Student: The target is a bacterial cation transporter, with this sequence: MVFYRIKHHVPGRIKIEVPFIKGLSISALKELPPIPMPAGIKDVRPNPLTGSVVITYNHKDIDIVKYLEDIAFHLTTQNLMGTAGKIG

The starting design is a 92-residue minibinder: NKKLKLYKIAKKLLKFGEKDKELEEEEKKALEMAMKMSEDELSEIFENFIEDFKLYEYDEKILKSIDLNNEKDLKKLMKAFLVFVSFWLENN

Predicted starting complex, target first:
């Protein structure tokens, strides 16, 4: 599992800590496997200084926690050489 | 007054970025796009960038530790802002 932690969550906005993005450049972030952007996801805002991602979304259109778990699982199964994952 | 303060800081970061010869092409592209923004646009984007730090106290602590007179700190904040601009433009 790709390792992440929820740090702030209100309806419509979630902030997660994703340690592996710390220090990554724009090009490195864009070379990560494409993340599905279903209806309801508005903005994805990575910050390599803090290792955080803020996501804004329409809470009526998407279950954001389920989306994040699905993304974490998908990224883990694609990265056979992966070095980090969510425990559990 | 708040908007003017945010604009001045954002411009400081962009001007620092113009002098940085080590920027990759994607960073240069984000910088060029940010330099074309109006005062209102740049202030809005930078405000959102800053407000995202405040959503988690340790991230806000990182932001508060940035010394705008220290070139290493300026470079770190400038690069993070260019990432924010790049993804902001793709999402909007």

How does it sit on the target?

Tutor: All structures and binding outcomes here are computed, not measured. The binder's helix 5 lies against target I26, L29 and the P46–L49 stretch, while binder E24, E26 and E27 gather around target S25–K30. The binder segment from D52 to D59 faces strands bearing target K7, R13, K15 and R45. This design is our first baseline.

Student: What is the predicted consequence of E24Q/E26I/Y56L/D59E for binding?

Tutor: Greatly reduced binding. In the baseline, E26 and D59 form salt bridges with target K30 and K15, respectively. Isoleucine removes a charge, and glutamate lengthens an acidic side chain. The variant has no reliable pose, so neither change can be singled out.

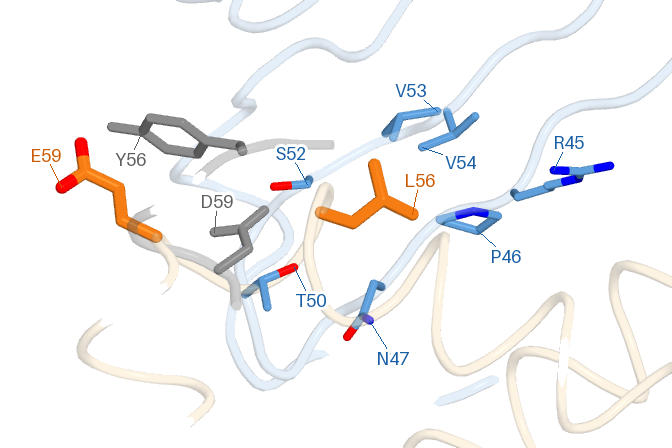
D59E and Y56L laid onto the baseline pose near target T50, S52 and V54, with old side chains gray, new ones orange and target residues blue. Dashes in these pictures mark polar contacts in a single prediction; some don't hold up in repeat predictions, and the text doesn't count them.

Student: In which direction is E26D/F87N predicted to push binding?

Tutor: Steeply downward. Binder E26 originally pairs with target K30, and F87 rests against target L29, K30 and P46. The substitutions shorten the acid and replace a ring with a small amide, but the resulting placement is too uncertain to explain the loss.

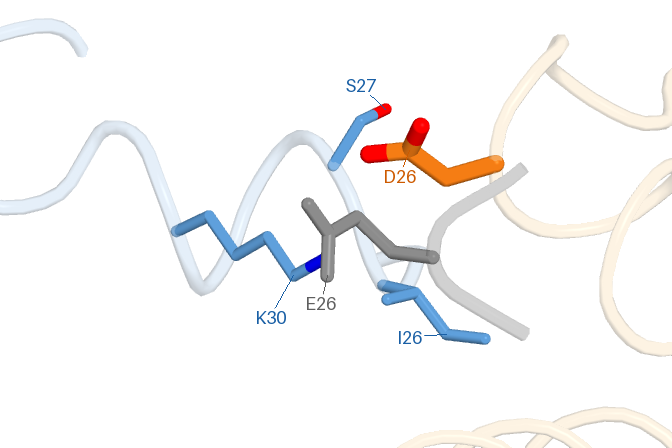
E26D beside target I26, S27 and K30.

Student: Would E24F/L77I/L82V/F84L lose grip on the target?

Tutor: Yes, its predicted grip loosens greatly. Phenylalanine cannot supply the side-chain hydrogen bonds that binder E24 makes around target S25–S27. Helix 5 changes too, losing the F84 ring that lies against target R45. Without a dependable pose, the cause remains open.

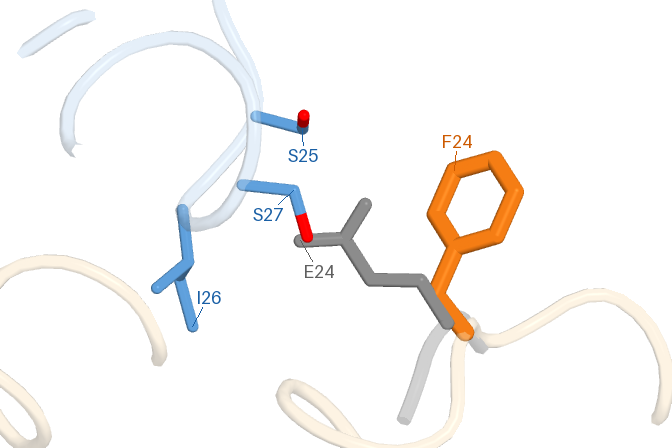
E24F beside target S25, I26 and S27.

Student: Does E27D/L55K/L77M/V83I gain or lose affinity against the baseline?

Tutor: It loses much of its predicted affinity. L55K puts a positive charge where leucine touches target R13 and K15, while V83I enlarges a side chain nestled among target I26, L29, P46 and P48. Repulsion and crowding are plausible, though the new contacts are unresolved.

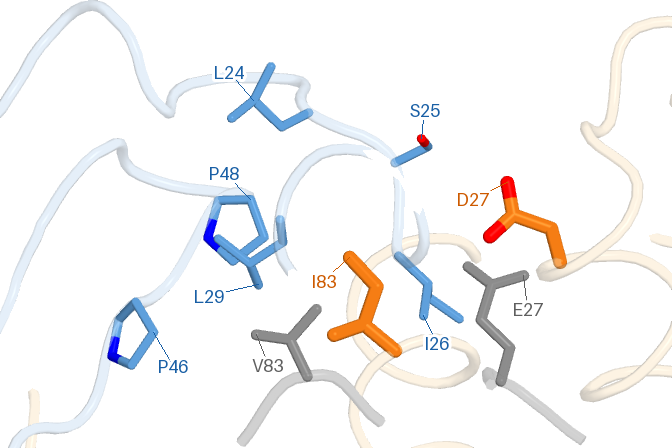
V83I and E27D near target I26, L29, P46 and P48.

Student: How would you summarise E26Q/D52P/L55K/E90K?

Tutor: Predicted binding is sharply reduced. The variant removes the acids that pair with target K30 and R45, and adds lysines facing an already positive surface. Charge mismatch may contribute, as may proline distorting helix 3, but no trustworthy pose distinguishes them.

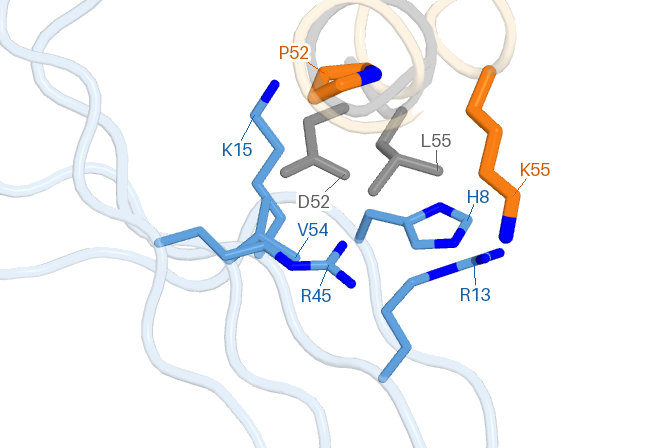
L55K and D52P laid onto the baseline pose near target H8, R13, K15 and R45.

Student: Which way does F49Q/D52F/F53D/N91T move binding?

Tutor: Far downward in the prediction, leaving no settled pose. Binder D52 normally pairs with target R45, and F53 leans on target L49 and T50. Swapping acid and aromatic probably suits neither site, although the other substitutions could also matter.

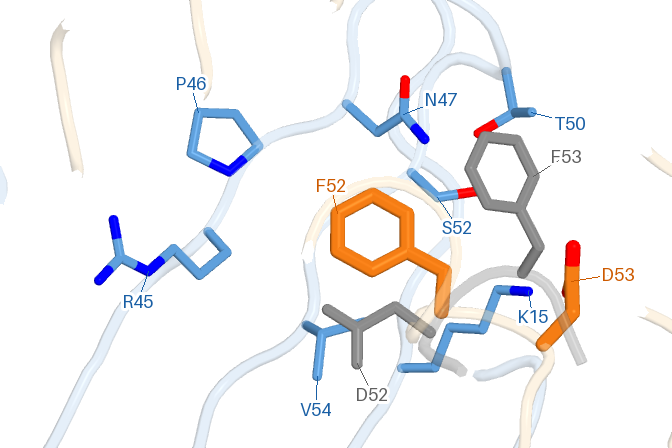
D52F and F53D near target K15, R45, T50 and V54.

Student: Would E24D/Y58E loosen the binder's hold?

Tutor: No, its modelled hold stays about the same. In the binder's loop, the shorter D24 keeps a hydrogen bond to target S27 but lets go of S25 and the nearby backbone. Binder position 58 has no steady contact before or after, while D59 gains a salt bridge to target K7. The starting design remains the baseline.

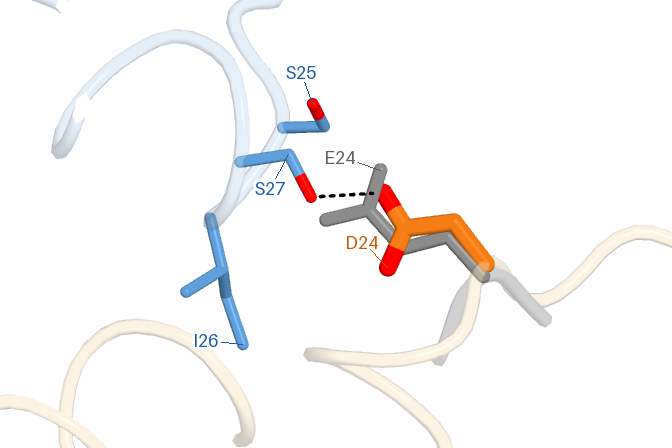
E24D beside target S25, I26 and S27.

Student: Does E26D/Y56D/Y58E/K79M gain or lose affinity?

Tutor: It gains predicted affinity and becomes the baseline. In the binder's loop, Y56 only rests against target K7 and K15, whereas D56 forms salt bridges with both. E58 in helix 4 now pairs with target R5 and K7, despite lying near the target's acidic E17. Binder D26 loses the bridge to target K30, and M79 has no steady contact. Better charge matching along the strands is a likely explanation, though no substitution is isolated.

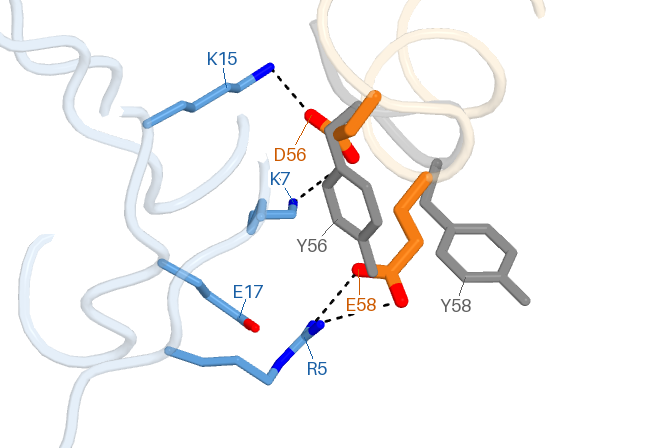
Y56D and Y58E near target R5, K7, K15 and E17.

Student: What does D56Y/E58D/F84I/N91D mean for binding?

Tutor: Reduced binding is predicted. Restoring binder Y56 gives up its salt bridges, and the shorter D58 no longer holds target R5 or K7. Binder D91 also puts a negative charge beside target D43, while I84 still touches target R45. This fits the charge-matching interpretation.

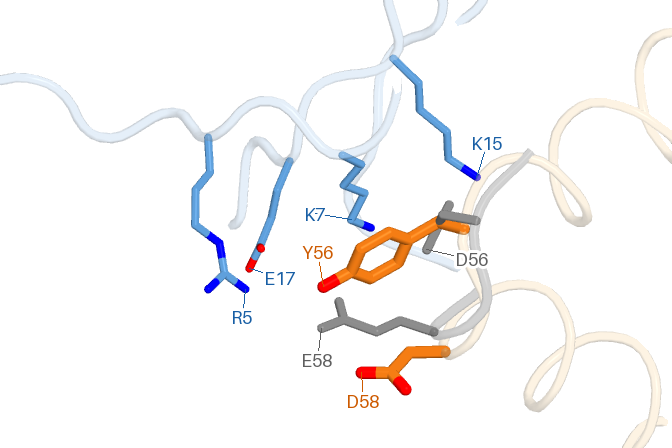
D56Y and E58D near target R5, K7, K15 and E17.

Student: In which direction does L55S/F87N push binding?

Tutor: Upward, by prediction, and both substitutions join the baseline. In the binder's loop, S55 hydrogen-bonds to target R13 and K15, which leucine merely lies against. In helix 5, N87 trades packing against target L29 and P46 for a hydrogen bond to target D43. Binder D52 gains a salt bridge to target R13, and D26 replaces E90 as the partner of target K30.

The design now contains E26D/F87N, the pair that fares so poorly in the starting design. Their effect apparently depends on the surrounding sequence.

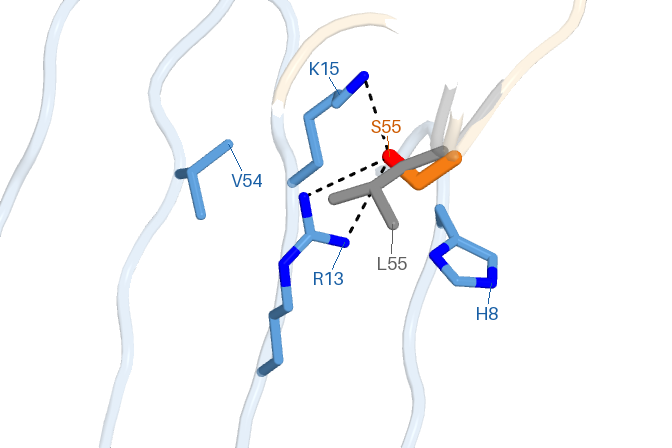
L55S beside target H8, R13, K15 and V54.

Student: Would E24R/E27R/D59L/I62Q lose grip?

Tutor: Yes, its predicted grip is far weaker. Leucine cannot reproduce binder D59's salt bridges to target K7 and K15, and glutamine makes the contact with target L49 more polar. The arginines also reverse charges near target I26 and S27. Any of these could hurt, and the variant cannot be placed reliably.

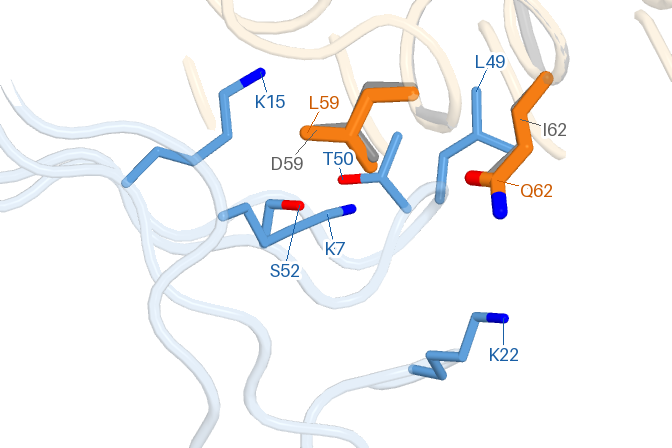
D59L and I62Q laid onto the baseline pose near target K7, K15, L49 and T50.

Student: Does N48Q/S86W gain or lose affinity?

Tutor: Neither; predicted affinity is roughly conserved, and the baseline stays. Binder position 48 makes no lasting contact either way. In helix 5, W86 keeps serine's contact with target I26 and also reaches K30, so there seems to be room for bulk but little reward.

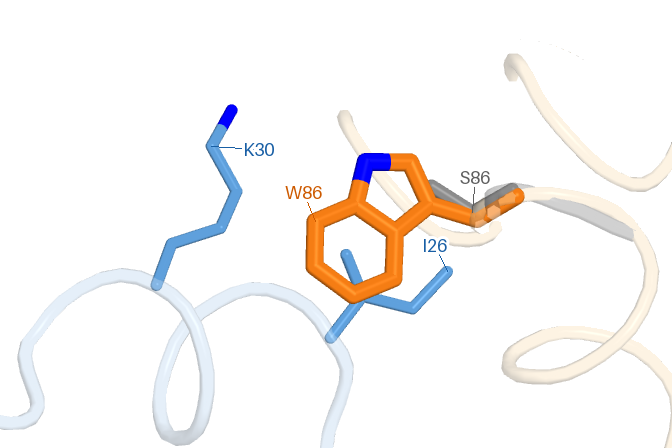
S86W beside target I26 and K30.

Student: What is the binding consequence of N48Q/V83T?

Tutor: Essentially unaltered binding in the prediction, so neither is kept. Binder Q48 again has no steady partner. T83 retains target P48 but loses valine's contacts with I26, L29 and P46, suggesting that some of this packing is dispensable.

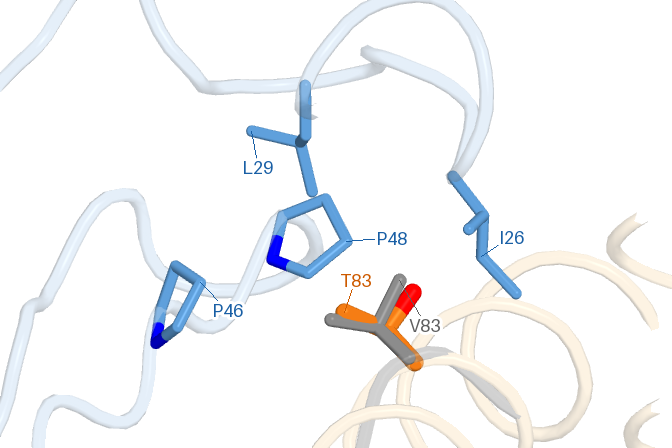
V83T near target I26, L29, P46 and P48.

Student: Which way does D26N/D52W shift binding?

Tutor: Strongly downward, as modelled. Binder N26 keeps the hydrogen bond to target S27 but loses the salt bridge to K30. Binder W52 lies against target R45, N47 and V54, without aspartate's bridges to R13 and R45. Added packing apparently cannot replace the charges, though the two positions' shares are unknown.

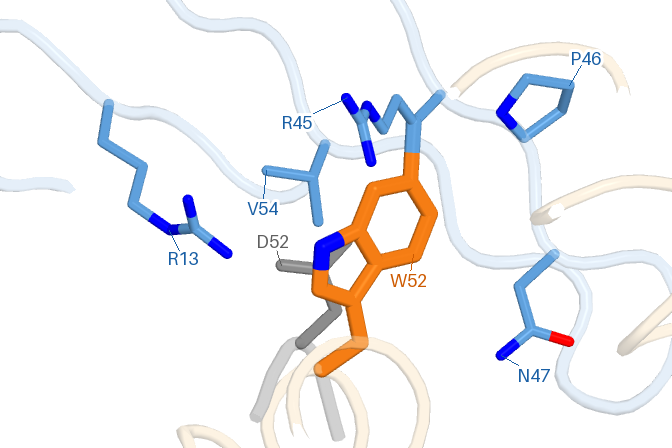
D52W near target R13, R45, N47 and V54.

Student: Would A30L/F49Y/A80M/E90A loosen the grip?

Tutor: Yes, the computed grip loosens markedly. Binder L30 and Y49 settle against target I26 and R45, respectively, and M80 touches target N47 and L49 instead of P48. Binder E90 has little contact to lose. Meanwhile, binder D26 and E27 lose hydrogen bonds around target I26 and S27, so the added bulk may unseat helix 2.

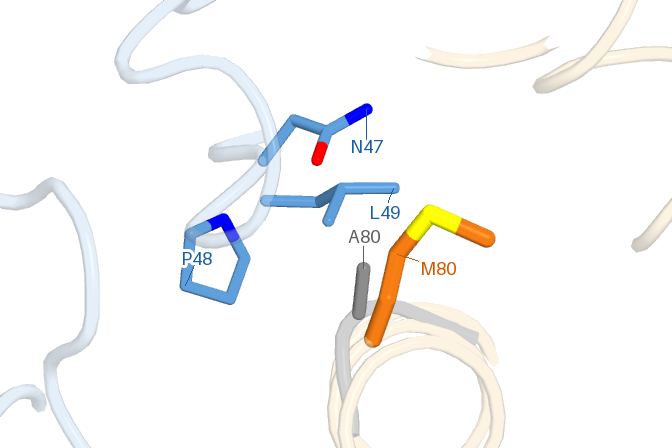
A80M beside target N47, P48 and L49.

Student: Does E27S/F49V/F53I/S86W gain or lose affinity?

Tutor: Neither; expected affinity is about level, and the baseline stands. Binder S27 largely withdraws from target I26, and binder I53 gives up target L49 while keeping T50 and adding a backbone hydrogen bond to K15. Broader packing by binder W86 and renewed hydrogen bonds from E24 to the target backbone may compensate.

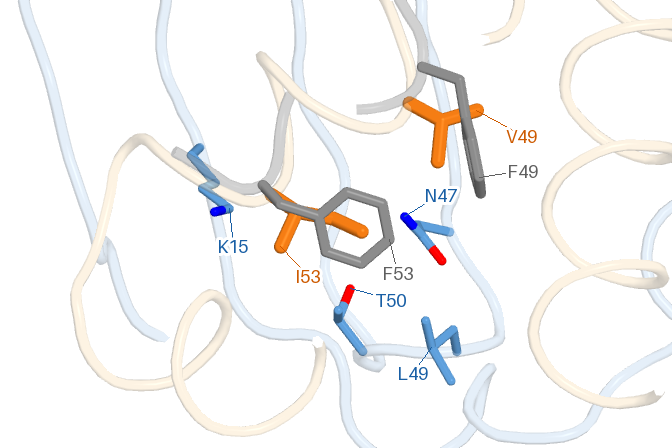
F53I and F49V near target K15, N47, L49 and T50.

Student: How would you sum up F53L/A80R?

Tutor: Predicted binding is greatly reduced, with no credible pose. Binder A80 sits against target P48, where a long, charged arginine may not fit. Both variants that enlarge this alanine fare badly, but neither isolates it, and F53L could also disturb packing against target L49 and T50.

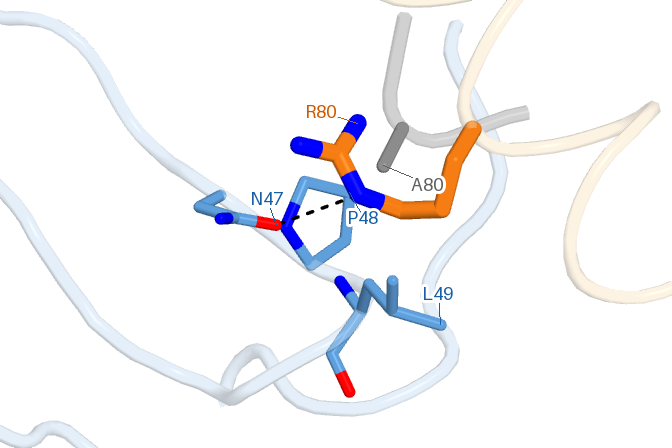
A80R beside target N47, P48 and L49.

Student: Where does D26M/D52T/D59N/I66M push binding?

Tutor: Far downward, according to the prediction. It neutralises acids that pair with target K30, R13, R45, K7 and K15, and alters a loop contact with target L49. Lost electrostatic attraction is a reasonable inference, although the new arrangement is uncertain.

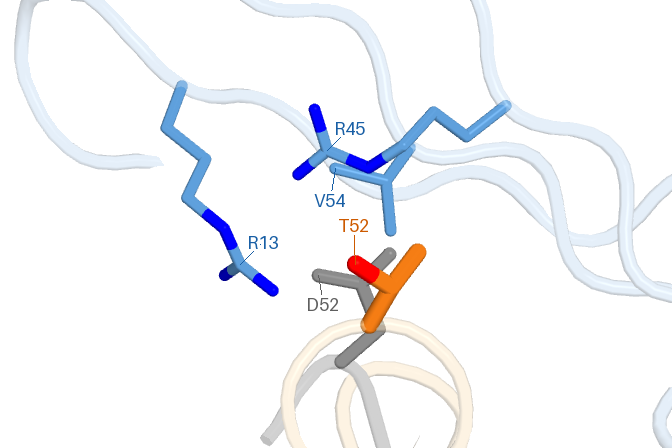
D52T laid onto the baseline pose near target R13, R45 and V54.

Student: Would S55H/E90R lose grip on the target?

Tutor: No, its predicted grip is much the same, and the baseline is unchanged. Binder H55 still touches target H8 but lacks serine's hydrogen bonds to R13 and K15. A new backbone hydrogen bond from binder K54 to target K15 may offset that. Binder E90 only grazes the target, perhaps explaining why charge reversal is tolerated.

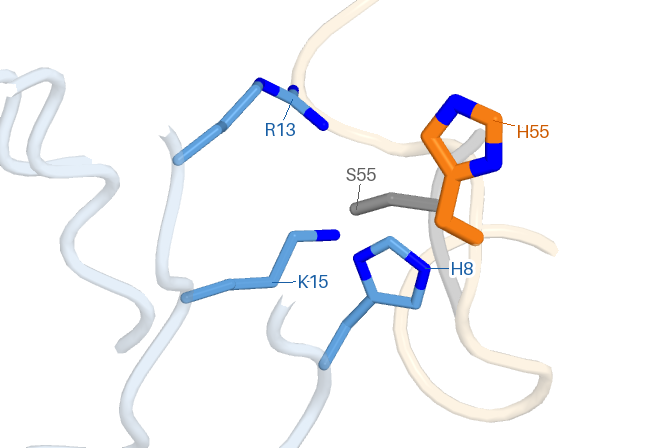
S55H beside target H8, R13 and K15.

Student: Which design comes out best overall?

Tutor: The strongest predicted binder carries E26D/L55S/Y56D/Y58E/K79M/F87N and has a confidently modelled interface. Its sequence is: NKKLKLYKIAKKLLKFGEKDKELEEDEKKALEMAMKMSEDELSEIFENFIEDFKSDEEDEKILKSIDLNNEKDLKKLMMAFLVFVSNWLENN

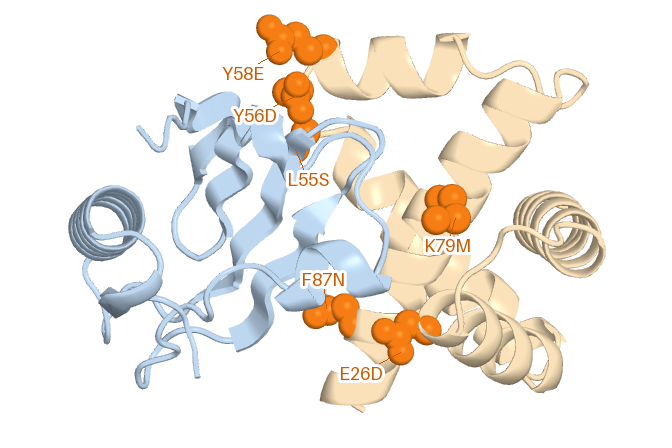
The final complex, with the target pale blue, the binder pale orange and side chains that differ from the start as orange spheres.

Student: What does this target want from a binder?

Tutor: The predictions favor acids facing its basic strands: binder D52 against target R13 and R45, D56 and D59 against K7 and K15, and E58 against R5 and K7. Binder D26 adds a pairing with target K30. Small polar side chains suit binder positions 55 and 87 in this setting, though histidine is also tolerated at 55.

They also favor modest hydrophobic packing around the target's P48–T50 loop, supplied by binder F53, I62, a small A80 and V83. There is some latitude for isoleucine at 53, threonine at 83 and tryptophan at 86.

Because the substitutions come in groups, advice on single positions is inferred. On that basis, the predictions argue against neutralising the central acids, placing lysine at binder position 55, putting an acid beside target D43 or enlarging binder A80.